# Editing a nanobody against FlgN

The target is the FlgN protein.

Target sequence: MGKKEIQDLFERLKDLLLVEKDLIVKAINDSQAVDQLNKVVEEKREVLLKLANYNPEDFKGFENMVREIQDLSKSNMILSQANLKFIESVFDSIFENASTYSTEGQIKKQSSSIINKKA

Starting nanobody, numbered sequentially along the chain: EVQLVESGGGLVQPGGSLRLSCAASGFDFKYYYMYWVRQAPGKGLEWVSEISPALGTTKYADSVEGRFTISRDNAKNTLYLQMNSLRPEDTAVYYCAKDDNYKIEINIEELSRGQGTLVTVSS

A model of the two together, with the target as the first chain:
């Protein structure tokens, strides 16, 4: 009973991670994929909360599936960070190209030295 | 626009078989959990089966497990339900349905669904 529920939750989590992987790539230029991605992230959280209700010993026998989930999660995080860094690079280029004019309209929300660079 | 078009319903004898199809369009079919739900005369909606988008993991209501088989063809954007060993209590309008929210506890009444296909099992 508990093992079937854990199996179902892990399979759902793996399925969500596979969907997430494809959506991360698609979301670069598709606003529908961004909305879908947000929903997938929320459901991953819900699945993880349900798994957290079990004791560690209940997870005996799931070591391979946990490893696969951890690998998928790490891969998706790296892919998501690459997309974020790309977007930040584009915005940095836009602000740098406008930086000869950016001092008049720059809304500062970073505490870093970015403003100093534009001086 | 999301469109789900069910087909394959009809009149069959108890013990017979039918294969339902659902043609999907207007969304990226391969990213969504897909469902079959049914509504018997005078009753509410009943969840029948689901299939996951990536792994193709299937689940069934106890009343149909072992008799019904859900499948999907992501290349054709088509969902199927093979129904074997049909019983009079399987008589219902069968709907193909799609979840927008990926929720583990779904509200079947909120699912996007088609117009349905009538299955009548009668001796």
């Amino acid at each position: 009973m508990g093992k079937k529920e854990i199996q179902d939750l892990f399979e759902r989590l793996k399925d969500l991670l596979l969907v997430e992987k494809d959506l991360i790539v698609k979301a670069i230029n598709d606003s529908q994929a961004v909305d879908q991605l947000n929903k997938v992230v929320e459901e991953k959280r819900e699945v993880l909360l349900k798994l957290a209700n079990y004791n560690p010993e209940d997870f005996k026998g799931f070591e391979n599936m946990v490893r696969e989930i951890q690998d998928l999660s790490k891969s998706n995080m790296i892919l998501s960070q690459a997309n974020l860094k790309f977007i930040e690079s584009v915005f940095d280029s836009i602000f740098e190209n406008a930086s000869t004019y950016s001092t008049e309209g720059q809304i500062k929300k970073q505490s870093s030295s970015i403003i100093n660079k534009k001086a | 626009e999301v469109q789900l078009v069910e087909s394959g319903g009809g009149l069959v004898q108890p013990g017979g078989s039918l294969r339902l199809s659902c043609a999907a369009s207007g969304f990226d079919f391969k990213y969504y959990y897909m469902y079959w739900v049914r509504q018997a005369p005078g009753k509410g909606l009943e969840w029948v089966s689901e299939i996951s988008p990536a792994l193709g993991t299937t689940k069934y209501a106890d009343s149909v497990e072992g008799r019904f088989t859900i499948s999907r063809d992501n290349a054709k954007n088509t969902l199927y339900l093979q129904m074997n060993s049909l019983r009079p209590e399987d008589t219902a309008v069968y709907y193909c349905a799609k979840d927008d929210n990926y929720k583990i506890e779904i509200n079947i009444e909120e699912l996007s669904r088609g117009q349905g296909t009538l299955v009548t099992v009668s001796s």

All structures and changes in binding described here are computed predictions, not measurements.

## K103→S

K103, in the binder's CDR3, makes a backbone hydrogen bond to target R12. The model's output for K103→S is essentially unaltered binding. Serine keeps the same bond, which suggests that the main chain matters more here than the side chain. The starting design remains the current lead.

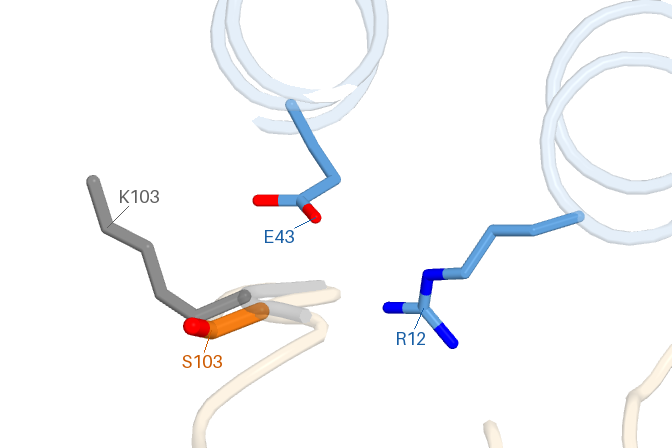
K103→S beside target R12 and E43, with the old side chain in gray, the new one in orange and target residues in blue. Dashes in these pictures mark polar contacts in a single prediction; the discussion ignores those that don't recur across predictions.

## Y31→R

Y31, in CDR1, lies against target V19, D22 and L23. The Y31→R form is predicted to perform far worse than the current lead. No reliable binding pose emerges. Although arginine could in principle pair with D22, it probably covers the two hydrophobic residues less well than an aromatic ring does.

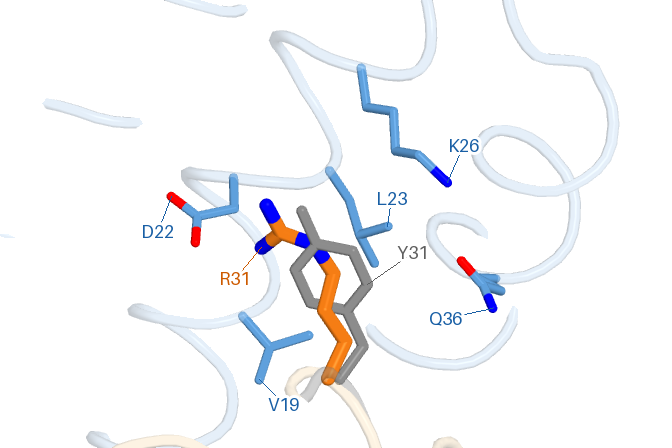
Y31→R laid onto the lead's pose, near target V19, D22, L23, K26 and Q36.

## L55→E

L55, in CDR2, rests on target K14, D15 and L18 and makes a backbone hydrogen bond to D15. With L55→E, binding is expected to decrease relative to the current lead.

Glutamate retains only the L18 contact. Binder P53 and A54 also lose contacts with D15, and Y31 leaves target V19. New polar links form from binder E50, T57 and Y102 to target R12, D15 and Q36, respectively, but do not appear to compensate. An acid so near D15 probably unsettles the loop.

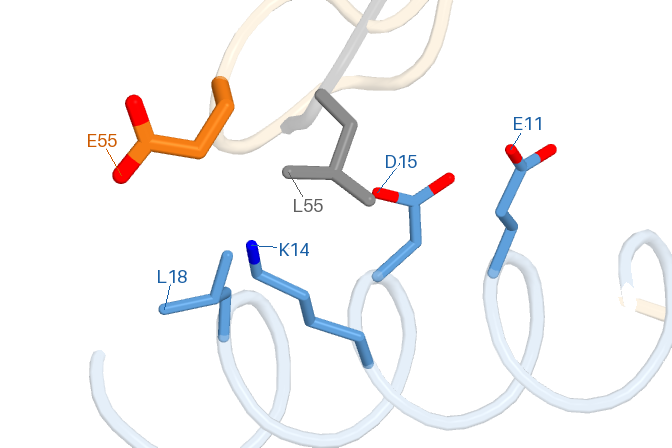
L55→E with target E11, K14, D15 and L18.

## T57→E

T57, in CDR2, only grazes target E11. Calculations indicate that T57→E disfavors complex formation compared with the current lead. The variant cannot be placed with confidence, but repulsion between the new glutamate and E11 is a plausible cause.

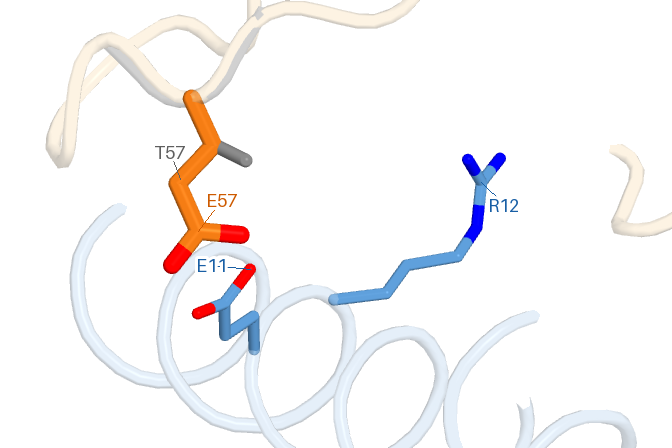
T57→E superimposed on the lead's pose, beside target E11 and R12.

## S52→N

S52, in CDR2, hydrogen-bonds to target D15. Under S52→N, predicted binding is far worse than that of the current lead. The bound geometry is uncertain. Asparagine can also donate hydrogen bonds, so the difficulty may be its greater size at a site suited to serine.

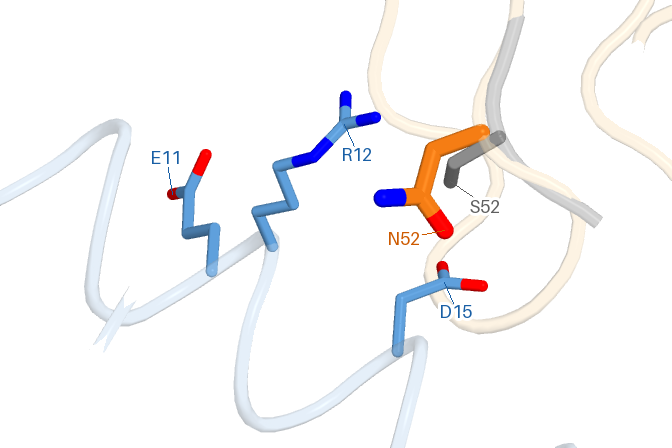
S52→N laid onto the lead's pose, with target E11, R12 and D15.

## S52→R + L55→I + I104→T

In CDR2, S52 bonds to target D15 and L55 covers K14, D15 and L18. In CDR3, I104 lies against target R12 and K50, with a backbone hydrogen bond to E43. The predicted status of this design is diminished affinity versus the current lead.

R52 forms a salt bridge with target D8 but presses against the like-charged R12. I55 loses L18. T104 exchanges the isoleucine's contacts for a hydrogen bond to R12, while binder K103 loses its own bond to that residue. Repulsion and reduced hydrophobic contact may both contribute, though their effects cannot be separated.

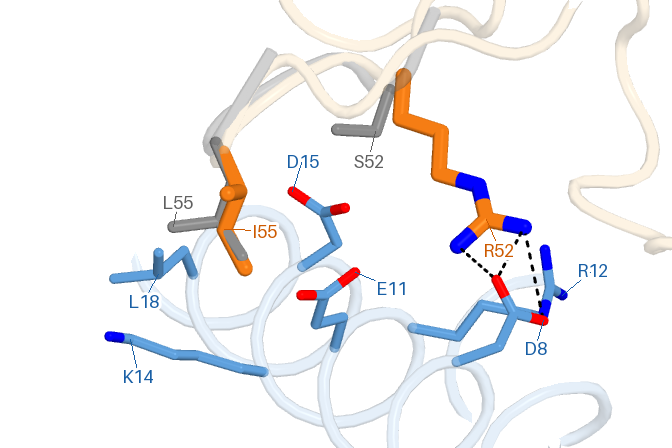
L55→I and S52→R among target D8, E11, R12, K14, D15 and L18.

## Y31→K + A54→K + G56→D

Binder Y31 covers target V19, D22 and L23. In CDR2, A54 touches target D15 and L18 and makes a backbone hydrogen bond to D15, which G56 only brushes. The model reports greatly impaired binding for this design, and gives no dependable pose. Losing the ring at 31, crowding a long charged chain into 54 and bringing an acid toward D15 are all possible causes.

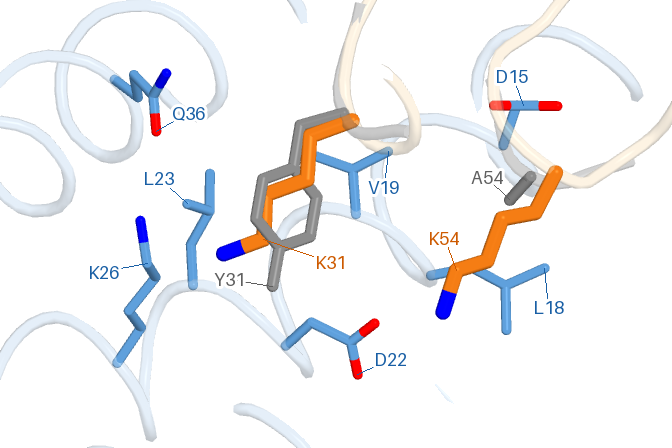
Y31→K and A54→K overlaid on the lead's pose, near target D15, L18, V19, D22 and L23.

## S52→N + Y102→L + K103→N

Binder S52 bonds to target D15. In CDR3, Y102 and K103 both make backbone hydrogen bonds to target R12, and Y102 also contacts L16, K39, V40 and E43. This form is predicted to perform far worse than the current lead. Its placement is unresolved. Since S52→N alone carries a large predicted penalty, the result says little about the other two edits.

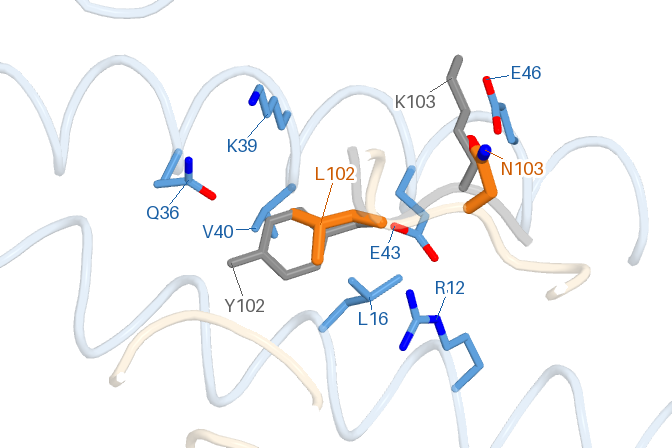
Y102→L and K103→N with target R12, L16, K39, V40 and E43.

## D28→Q

D28, in CDR1, forms a salt bridge with target K26. Once glutamine replaces it, binding is expected to fall sharply relative to the current lead. No trustworthy pose remains. A neutral amide cannot reproduce the ion pair, which may help fix the position of CDR1.

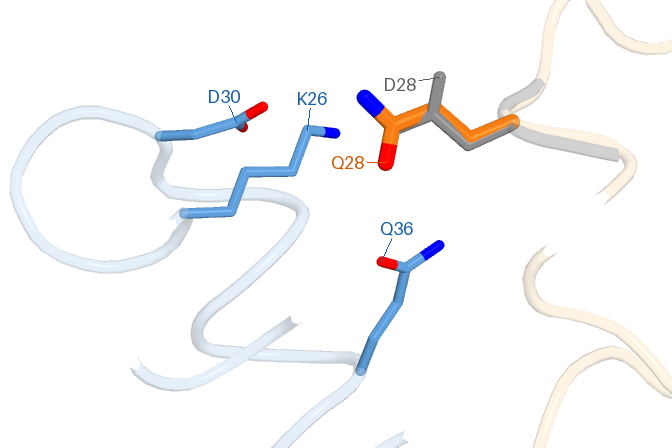
D28→Q laid onto the lead's pose, near target K26, D30 and Q36.

## Y31→I + L55→E + Y102→I

These edits span all three loops: Y31 lies over target V19, D22 and L23, L55 over K14, D15 and L18, and Y102 over L16, K39, V40 and E43. Calculations indicate that the combination strongly disfavors complex formation. Its contacts cannot be assigned reliably. L55→E is already unfavorable alone, and removing two aromatic rings may add to the cost. The starting design is still the current lead.

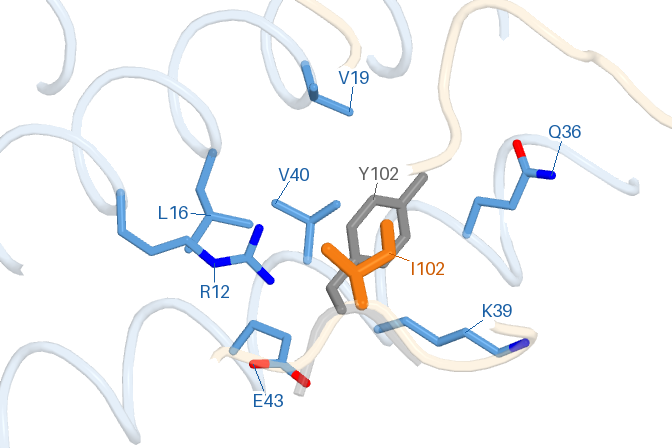
Y102→I with target R12, L16, K39, V40 and E43.

## P53→R

P53, in CDR2, sits against target D15 and V19. Under P53→R, predicted binding is far better, and this design becomes the current lead.

Arginine keeps the V19 contact, makes a backbone hydrogen bond to D15 and forms salt bridges with both D15 and E43. Pairing with two acids probably outweighs the nearby positive charge of target R12.

The other loops adjust as well. Target D22 gains a salt bridge from binder K30 and a hydrogen bond from Y31. The backbone bond of binder I104 moves from target E43 to E46, while Y102 loses its bond to R12 and its contact with E43.

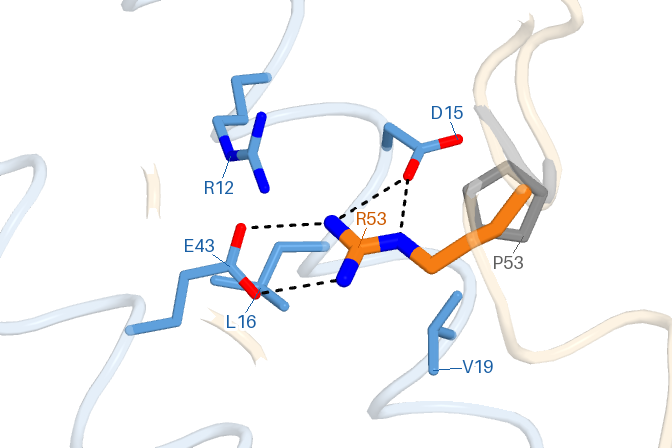
P53→R among target R12, D15, L16, V19 and E43.

## Y33→W + R53→H + I104→R

Y33, in CDR1, leans on target R12. Binder R53 bridges D15 and E43, and I104 now contacts target R12, E46, V47 and K50. The model's output for this design is severely impaired binding compared with the current lead. No convincing pose is found. Histidine, shorter and mostly neutral, is unlikely to sustain both salt bridges, while R104 would bring positive charge near R12 and K50. The bulkier tryptophan may also contribute.

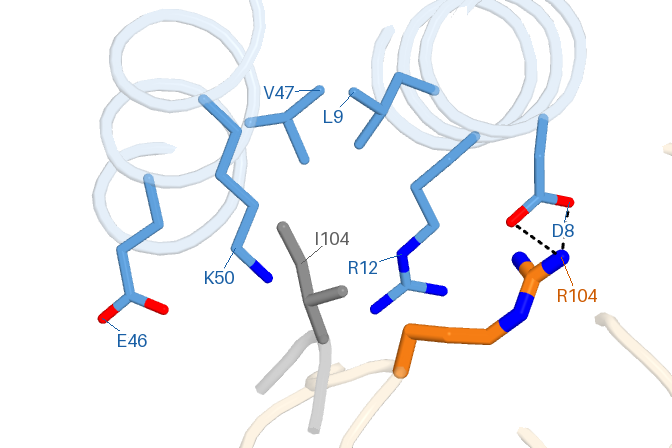
I104→R with target D8, L9, R12, E46, V47 and K50.

## A54→L + Y102→H + I104→L

In the current lead, A54 touches target L18 and makes a backbone hydrogen bond to D15. Y102 rests on target K39 and V40, and I104 on R12, E46, V47 and K50, with a backbone bond to E46. The edited form is predicted to perform better and becomes the current lead, carrying all three edits alongside R53.

L54 keeps the backbone bond and reaches both L18 and V19. H102 only skims K39 and E46, and L104 keeps the isoleucine's packing partners without its backbone bond. Binder S52 and R53 now pack against D15, although the S52 hydrogen bond is lost, as is the one from binder Y32 to target Q36. Broader hydrophobic cover at 54 is a reasonable explanation, but no design isolates it.

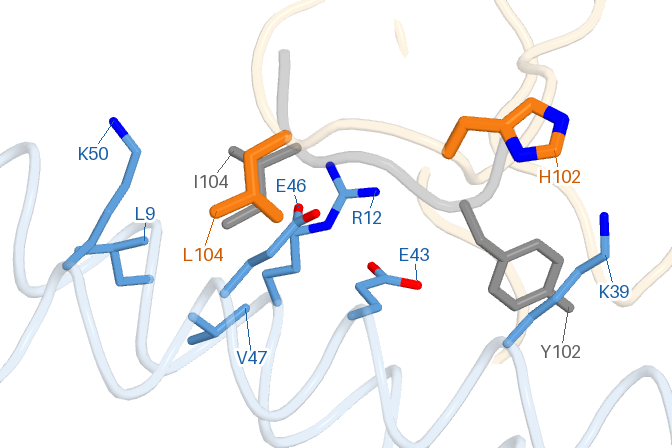
I104→L and Y102→H with target R12, K39, E43, E46, V47 and K50.

## Y33→Q + S52→H + K59→H

Binder Y33 touches target R12, S52 lies against D15, and K59, in CDR2, forms a salt bridge with D8. The predicted status of this design is greatly diminished affinity versus the current lead.

Q33 still touches R12, H52 contacts E11, R12 and D15, and H59 touches and hydrogen-bonds to D8. These contacts do not readily explain so large a loss. Giving up the ion pair, removing the ring beside R12 and adding bulk at 52 may each play a part.

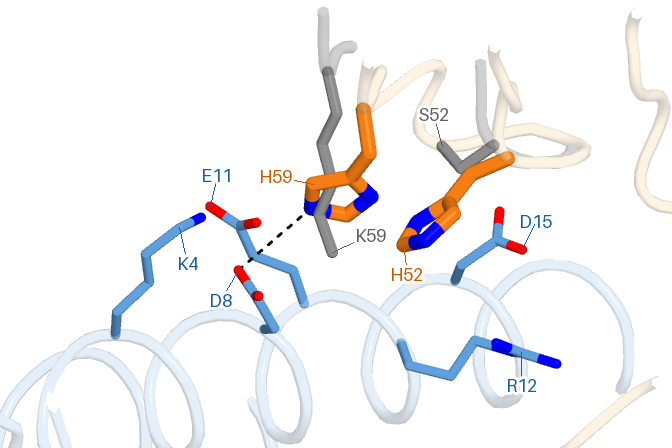
S52→H and K59→H with target K4, D8, E11, R12 and D15.

## Y31→T + T57→S + E105→T

Binder Y31 covers target V19, D22 and L23 and hydrogen-bonds to D22. T57 has only glancing contact with target E11, as does E105, in CDR3, with K50. With these edits, binding is expected to decrease relative to the current lead.

T31 reaches only V19, S57 still grazes E11, and T105 has no persistent partner. Binder S52 regains its bond to D15, but K30 comes close to the like-charged target K26. The smaller footprint at 31 is a plausible cause, although the other edits cannot be excluded.

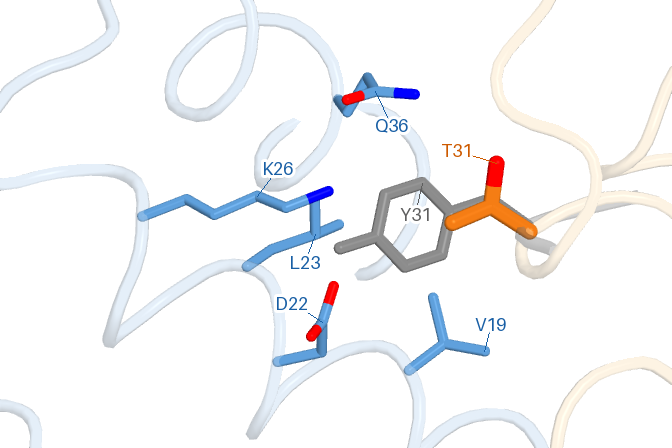
Y31→T with target V19, D22, L23, K26 and Q36.

## L54→Y

Binder L54 lies across target L18 and V19 and makes a backbone hydrogen bond to D15. Calculations indicate that L54→Y disfavors complex formation, so the current lead keeps its leucine.

Tyrosine preserves those interactions and also touches and hydrogen-bonds to target D22. Binder Y32 regains its bond to Q36 and R53 reaches L16, while S52 loses its packing against D15. The contacts alone do not explain the decline. The larger, more polar side chain may simply fit less comfortably.

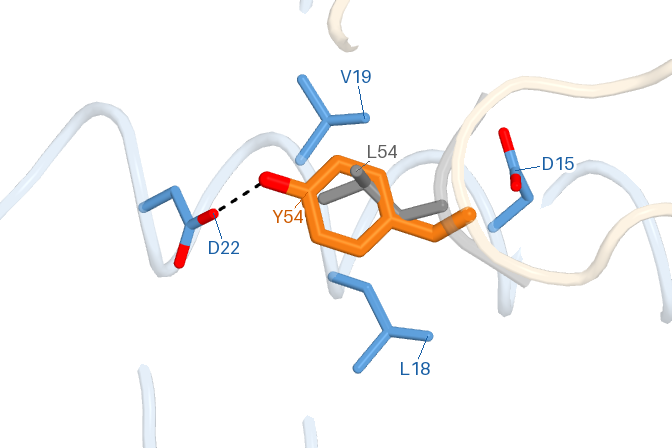
L54→Y with target D15, L18, V19 and D22.

## P53→R + A54→L + Y102→H + I104→L

The best design overall carries these four edits. It has a confidently modelled interface and is predicted to bind far better than the starting nanobody.

Final sequence: EVQLVESGGGLVQPGGSLRLSCAASGFDFKYYYMYWVRQAPGKGLEWVSEISRLLGTTKYADSVEGRFTISRDNAKNTLYLQMNSLRPEDTAVYYCAKDDNHKLEINIEELSRGQGTLVTVSS

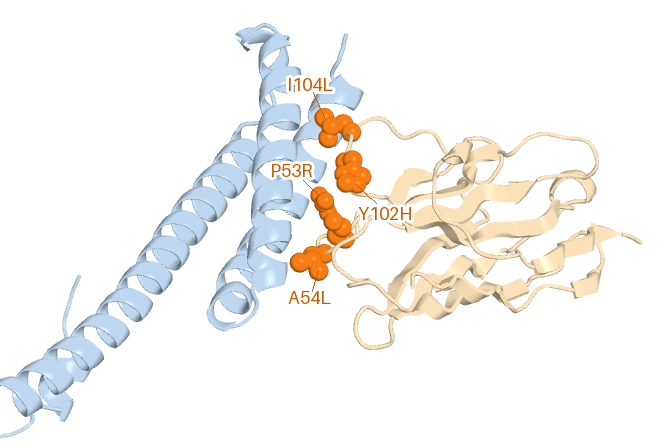
The whole final complex, with the target in pale blue, the binder in pale orange and side chains that differ from the start as orange spheres.

## What FlgN wants from a binder

On this helical surface, the predictions favor a CDR2 settled around target D15. Arginine at binder position 53, pairing with D15 and E43, gives the clearest gain from a single edit. Beside it, the favored residues are a small serine at 52 and leucines at 54 and 55, which together cover target L18 and V19 while making backbone bonds to D15.

In CDR1, the predictions favor an acid at 28 for target K26 and tyrosine at 31 for V19, D22 and L23. The best design also pairs binder K30 and K59 with target D22 and D8, rests Y33 on R12, and sets an aliphatic side chain at 104 against R12, E46, V47 and K50. The benefit of L54, H102 and L104 over the original residues is predicted only as a group.

The predictions argue against acids at 55 or 57, larger residues at 52, tyrosine at 54, and loss of the charge at 28 or the ring at 31. Extra polar contacts do not by themselves improve predicted binding, so a side chain's size and charge should suit all of its neighbors on the target.